The target is a DUF5655 domain-containing protein.

Target sequence: MEKQINDYIEKQKSPQKEIIQKIRKIFKKTLPNCEEKMRWGVITFGAGKFYLAAMKNRVHVGFAITGLNKDEVGLFEGTGKTMRHIKISKLEDIDQEKLAKLIEIVNKKTICESC

Starting minibinder sequence: GRSLTVDVDGETVTVDPDSSVEVTTDDGDVVTVAYADDVVAIEVTDPDGTTETAMIFLDNPENNEVYANEDGSWTVTAKSGTTVTVTVNEDDNQ

Computed backbone of the complex, before any changes:
Amino acid sequence: MEKQINDYIEKQKSPQKEIIQKIRKIFKKTLPNCEEKMRWGVITFGAGKFYLAAMKNRVHVGFAITGLNKDEVGLFEGTGKTMRHIKISKLEDIDQEKLAKLIEIVNKKTICESC
Amino acid sequence: GRSLTVDVDGETVTVDPDSSVEVTTDDGDVVTVAYADDVVAIEVTDPDGTTETAMIFLDNPENNEVYANEDGSWTVTAKSGTTVTVTVNEDDNQ
């Protein structure tokens, strides 16, 4: 559980490692009681409503979009019908206020069994 | 970019980048595979409407060790027994 998440983070290259650490803190601040668990080989929050994945040269922050309106879906990247993401390549690209707002929108409009 | 071959309980389909496919199994499971930005989202919805989700992250194979096959494909098995195998097609015109 906590060890598996720490092991995942520790194996990542920089800057993905530092980006993940910062985004994880934003999730914990925004959703202080939300479940954090390894799924699909990556960090997930809220029973898979959110994920945090290191990619080769970037980090993906994933979001469940079922139940969002067209304008809200447009805030995310990708072409999925139920999951989309945003891409973050550098620490300075992290906009904490914007990310917290995205997390809140998804959390309010989709089911999070452990939040 | 490269297309995928997706096998759902023996039925194969091709998925191009930035697209999705839907396959209904003989048992009534609906499998959706969406592919964009090196991410594959696999959803299996049973006849009761319950959905299971798995994500495959193609450009960092370490993210997907639990699904990885020795031949470089990935297999996800739903609780119903439905299997979904994803293979990246290489450009063979090289």

All structures and changes in binding described here were predicted by computation, not measured.

The first trial made the substitution Y35F in binder strand 4, where the tyrosine only grazed target T79. All told, the variant was predicted to bind about as strongly as the starting design, which remained the parent sequence, the best so far. Phenylalanine also grazed T79, suggesting that the hydroxyl contributed little.

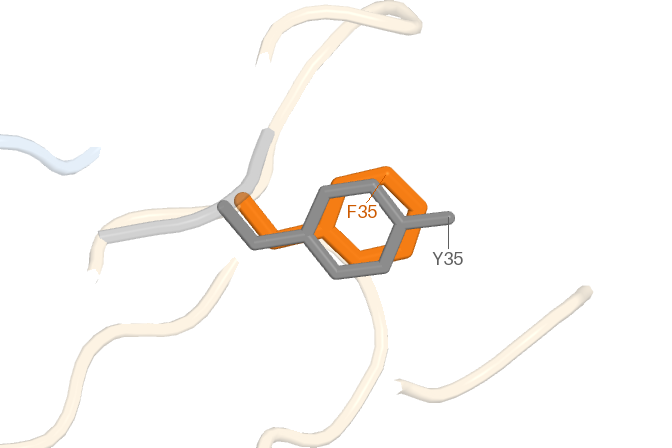
Y35F, with no target residue near enough to draw; close-ups show the old side chain in gray, the new in orange and target residues in blue. In every panel, a dashed line is a polar contact in that particular model; the discussion ignores those that don't recur across predictions.

Trial 2, V39E, replaced a strand 5 valine that scarcely reached target Y51, M55 and H60. Predicted binding improved, and V39E entered the parent sequence. Glutamate lay against target Y51, H60 and H85 and hydrogen-bonded to each. These polar side chains probably favored a partner able to make hydrogen bonds, which valine's side chain cannot.

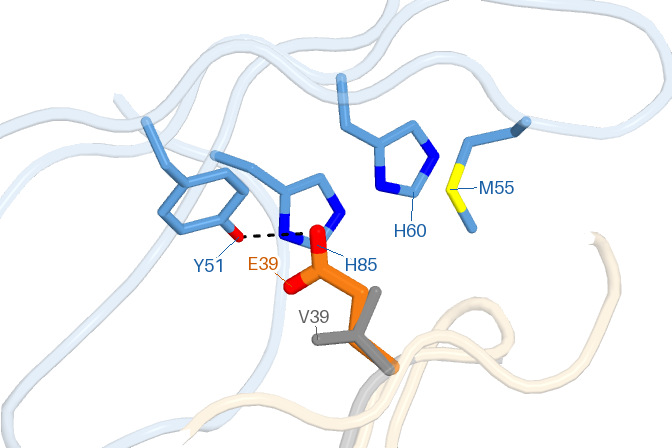
V39E with target Y51, M55, H60 and H85.

Trial 3 combined M55R/F57V in strand 6. Binder M55 had rested on target W40, Y51 and M83, and binder F57 on target V42, Y51, A53 and M55. Against the parent sequence, computed binding was judged far worse. The variant could not be placed reliably on the target. Adding a charge and removing a ring probably suited this largely hydrophobic surface poorly, though the trial did not separate the effects.

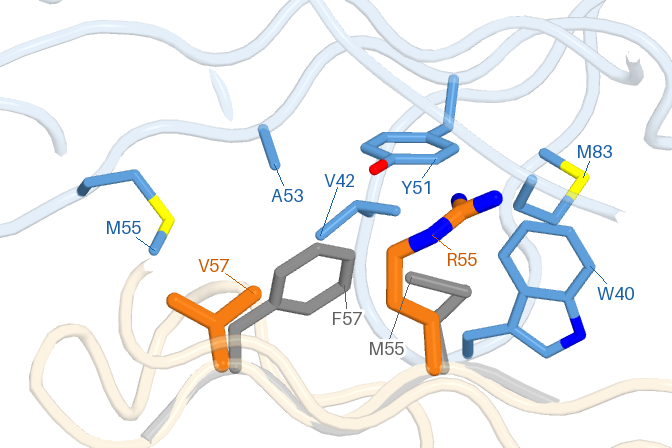
M55R/F57V laid onto the earlier design's pose, with target W40, V42, Y51, A53, M55 and M83.

Trial 4, E39S, shortened the binder side chain that bonded to target Y51, H60 and H85. Overall, the variant was expected to bind about as well, and E39 stayed. Serine kept only the hydrogen bond to H60, so that bond may account for much of glutamate's advantage over valine.

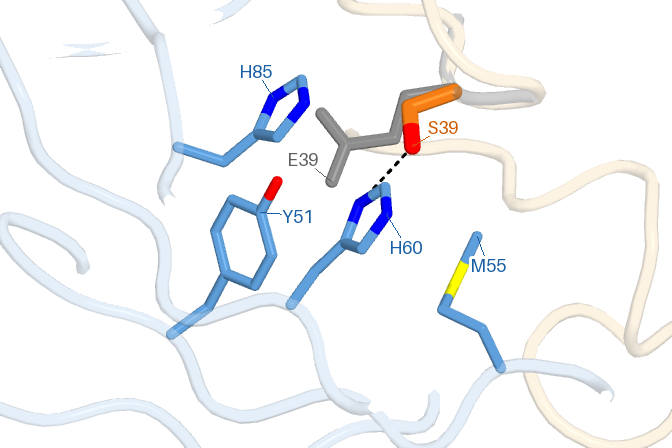
E39S with target Y51, M55, H60 and H85.

Trial 5, D38P, replaced a loop aspartate that formed a salt bridge with target R58. Modelled binding was severely impaired. Proline leaned on target H60 instead, and neighboring binder D37 lost its hydrogen bonds to target R58 and H85. Besides removing a charge, the rigid residue probably distorted the loop, and new hydrogen bonds elsewhere did not compensate.

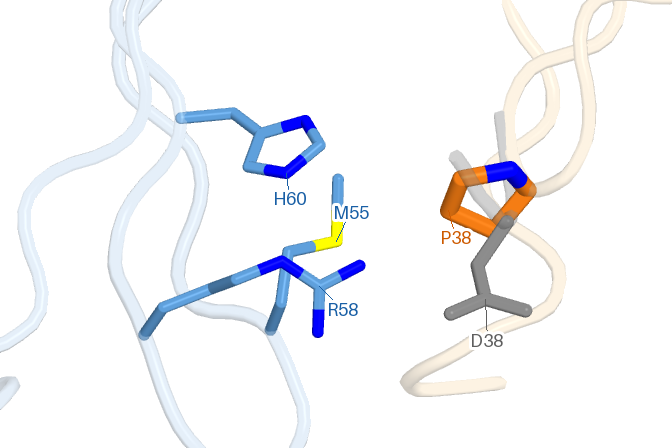
D38P with target M55, R58 and H60.

Trial 6 paired D37R/M55I. Binder D37, though near the like-charged target E77, had made a salt bridge with target K87 and hydrogen bonds to H85 and, through its backbone, R58. Binder M55 had contacted target W40, Y51 and M83. Compared with the parent sequence, predicted binding was far worse. Isoleucine kept methionine's partners, whereas arginine found no stable contact. That points to the charge reversal, although a cost from M55I cannot be excluded.

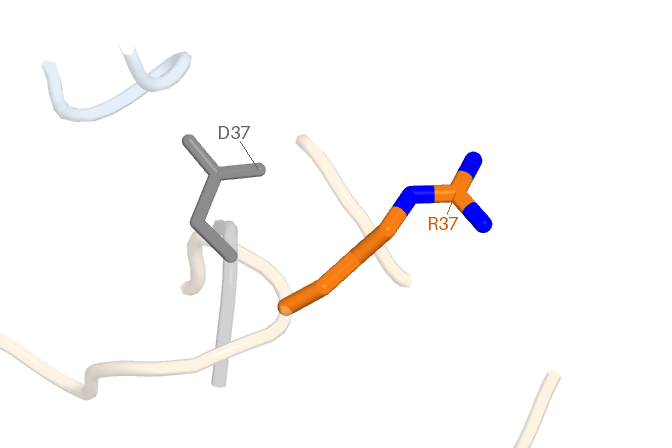
D37R, with the old binder laid onto the new pose and no target residue near enough to draw.

Trial 7, D18H, changed a strand 3 residue that just brushed target T79. On balance, the variant was predicted to bind much the same, and D18 was retained. Histidine was equally peripheral, which probably explains why the change mattered so little.

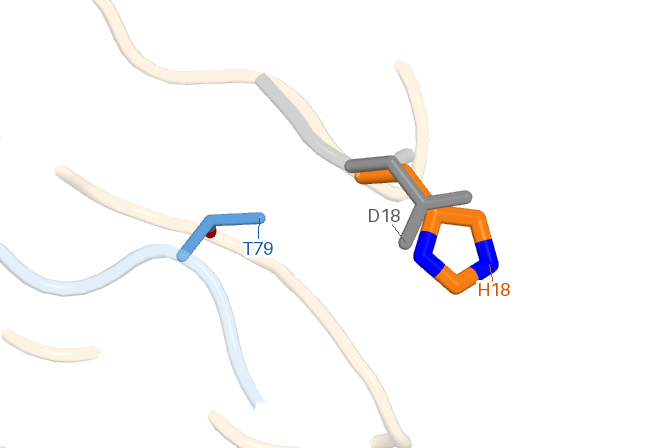
D18H with target T79.

Trial 8 introduced E39L/N63L. Binder E39 had hydrogen-bonded to target Y51, H60 and H85, while binder N63, in helix 1, had touched target V42 and bonded to target Y8 and the backbone of A54. Computed binding was greatly impaired, and no dependable bound arrangement emerged. Leucine side chains cannot make these hydrogen bonds, a plausible cause, but neither substitution was tested alone.

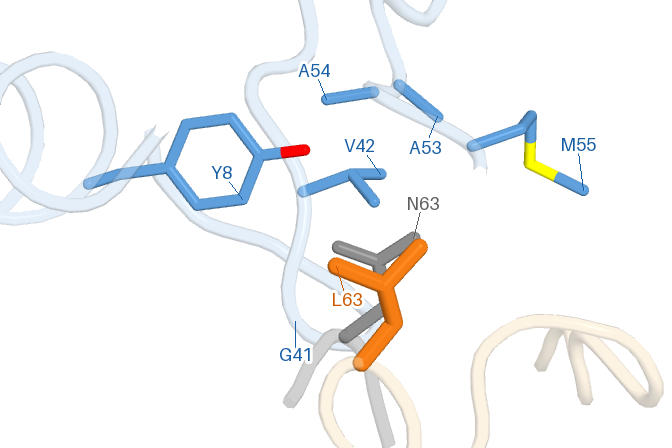
N63L with target Y8, G41, V42, A53, A54 and M55.

Trial 9 made E43D/V66Q. Binder E43, in strand 5, had touched and hydrogen-bonded to target T82, and binder V66, in helix 1, had hardly reached target W40 and G41. Set against the parent sequence, predicted binding was better, and both substitutions were carried forward. Aspartate preserved the T82 contacts, glutamine settled against W40, and binder T32 gained contact with target K81. Glutamine's longer reach or a better fit of the shorter acid could have been responsible.

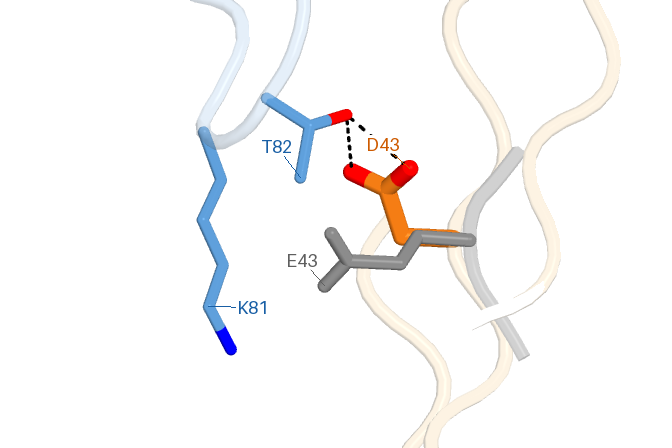
E43D with target K81 and T82.

Trial 10, D37A, trimmed the loop residue that engaged target R58, H85 and K87. All told, the variant was predicted to bind more weakly. Alanine kept only the backbone hydrogen bond to R58. The carboxylate's interactions with H85 and K87 apparently outweighed any repulsion from target E77.

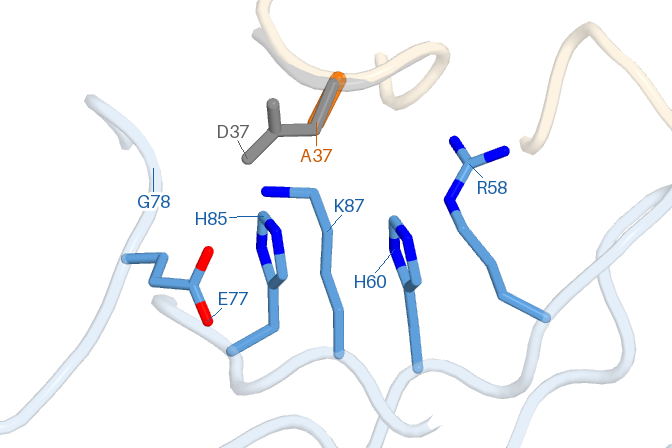
D37A with target residues including R58, E77, H85 and K87.

Trial 11 combined T51R/F57M in strand 6. Binder T51 had skimmed target T82, and binder F57 had covered target V42, Y51, A53 and M55. Modelled binding was impaired. Arginine now rested on T82 and methionine kept the ring's partners, while binder T32 lost contact with target K81. A flexible methionine may have filled the patch less well than a flat ring, but the arginine could also have contributed.

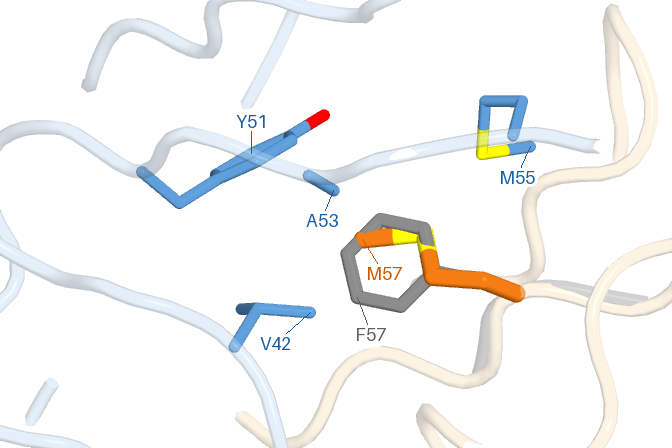
F57M with target V42, Y51, A53 and M55.

Trial 12, D37G, removed the side chain from the loop residue that contacted target R58, H85 and K87. Relative to the parent sequence, computed binding was judged worse. Glycine held no lasting contact, even through its backbone. As with alanine, the missing carboxylate was the likely cost, perhaps accompanied by a looser loop.

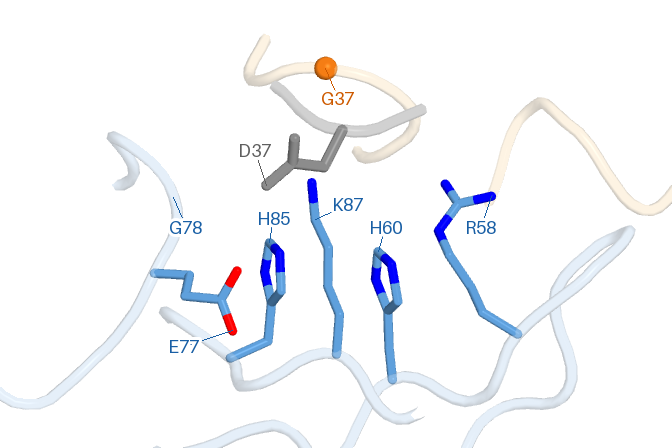
D37G with target residues including R58, E77, H85 and K87.

Trial 13, D43W, placed a large aromatic residue where binder aspartate touched and hydrogen-bonded to target T82. Overall, the variant was expected to bind more weakly. Tryptophan kept both interactions, so the local contacts did not explain the result. Binder T32 left target K81 and binder D18 moved against target T79, suggesting that the added bulk shifted the fit.

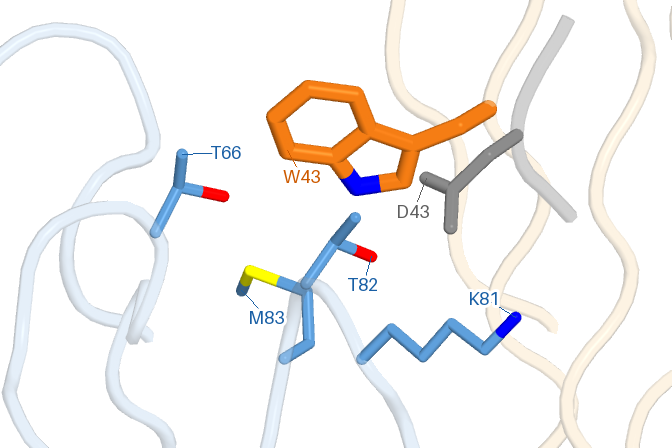
D43W with target T66, K81, T82 and M83.

Trial 14, D37P, put proline at the loop position that engaged target R58, H85 and K87. Predicted binding was heavily impaired. Proline made no persistent contact, and although binder D38 picked up a salt bridge with K87, binder E39 no longer sat closely against target Y51, H60 and H85. Proline probably both removed the acid and reshaped the loop, which would explain a larger penalty than with alanine or glycine.

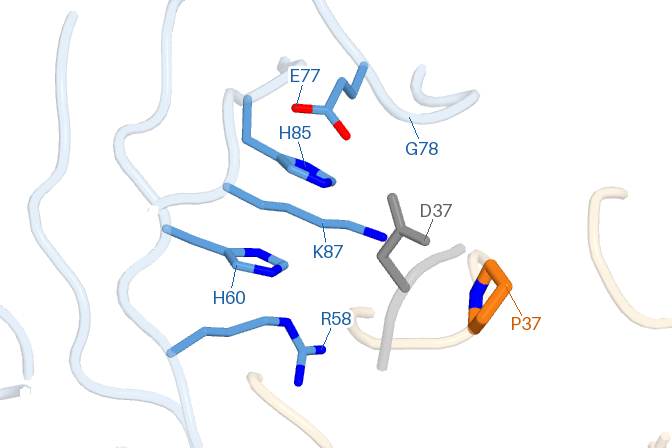
D37P with target residues including R58, H60, H85 and K87.

Trial 15 made F57V alone, replacing the binder ring that lay across target V42, Y51, A53 and M55. Against the parent sequence, modelled binding was judged far worse. Valine reached only target M55, and the binder's own M55 lost contact with target M83. Valine was probably too short to span the patch despite being hydrophobic, a defect that could account for much of the loss in trial 3.

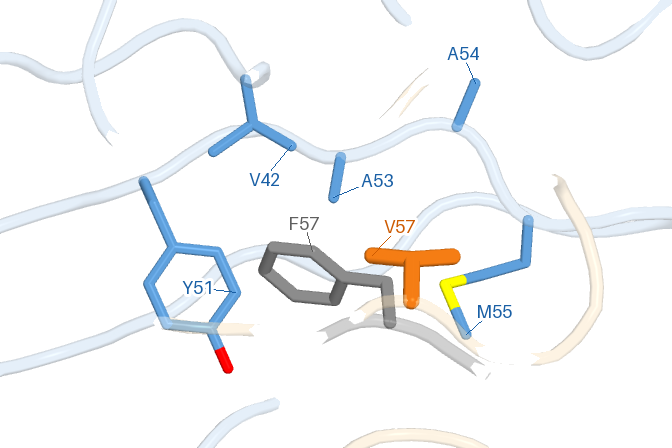
F57V with target V42, Y51, A53, A54 and M55.

Trial 16, M55F, exchanged the binder's strand 6 methionine, which rested on target W40, Y51 and M83. All told, the variant was predicted to bind more strongly, and M55F was kept. Phenylalanine touched the same residues, so the gain may reflect a rigid ring fitting better among aromatic neighbors. Binder E39 lost some contacts, including its hydrogen bond to target H85, but still bonded to target Y51 and H60.

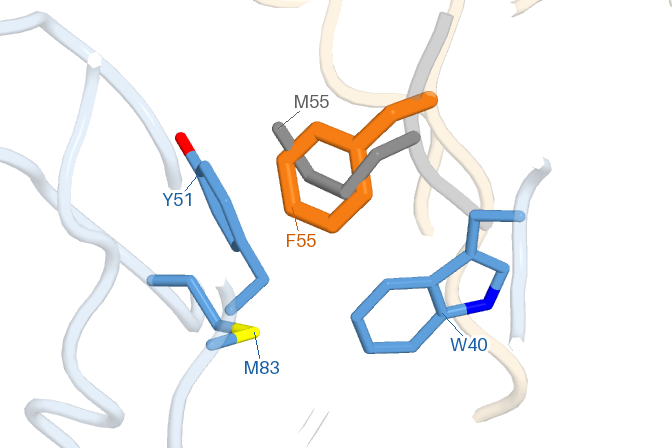
M55F with target W40, Y51 and M83.

The best design overall carried V39E/E43D/M55F/V66Q. Its predicted binding was far better than that of the starting design, and its interface was modelled with confidence.

Final sequence: GRSLTVDVDGETVTVDPDSSVEVTTDDGDVVTVAYADDEVAIDVTDPDGTTETAFIFLDNPENNEQYANEDGSWTVTAKSGTTVTVTVNEDDNQ

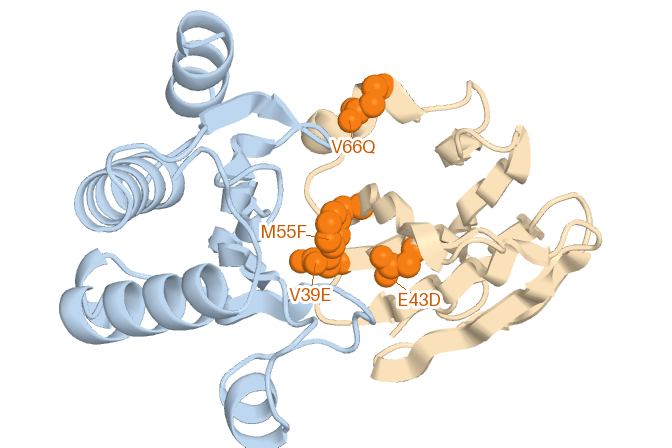
The whole final complex, with the target in pale blue, the binder in pale orange and the side chains that differ from the start as orange spheres.

For this target, the predictions favor aromatic residues at binder positions 55 and 57, with F55 against target W40, Y51 and M83, and F57 across target V42, Y51, A53 and M55. They also favor an acidic binder loop, with D37 facing target H85 and K87 and D38 paired with target R58. Binder position 39 did best with a side chain able to hydrogen-bond to target H60, whether glutamate or serine. Binder D43 at target T82 and binder Q66 were favored as a pair, and binder N63 supplied hydrogen bonds to target Y8 and A54, though its contribution was never isolated.

The predictions argue against proline at binder position 37 or 38, loss of the acid at 37, a small side chain at 57 and a bulky one at 43. The substitutions tried at the binder's peripheral positions 18 and 35 made little difference.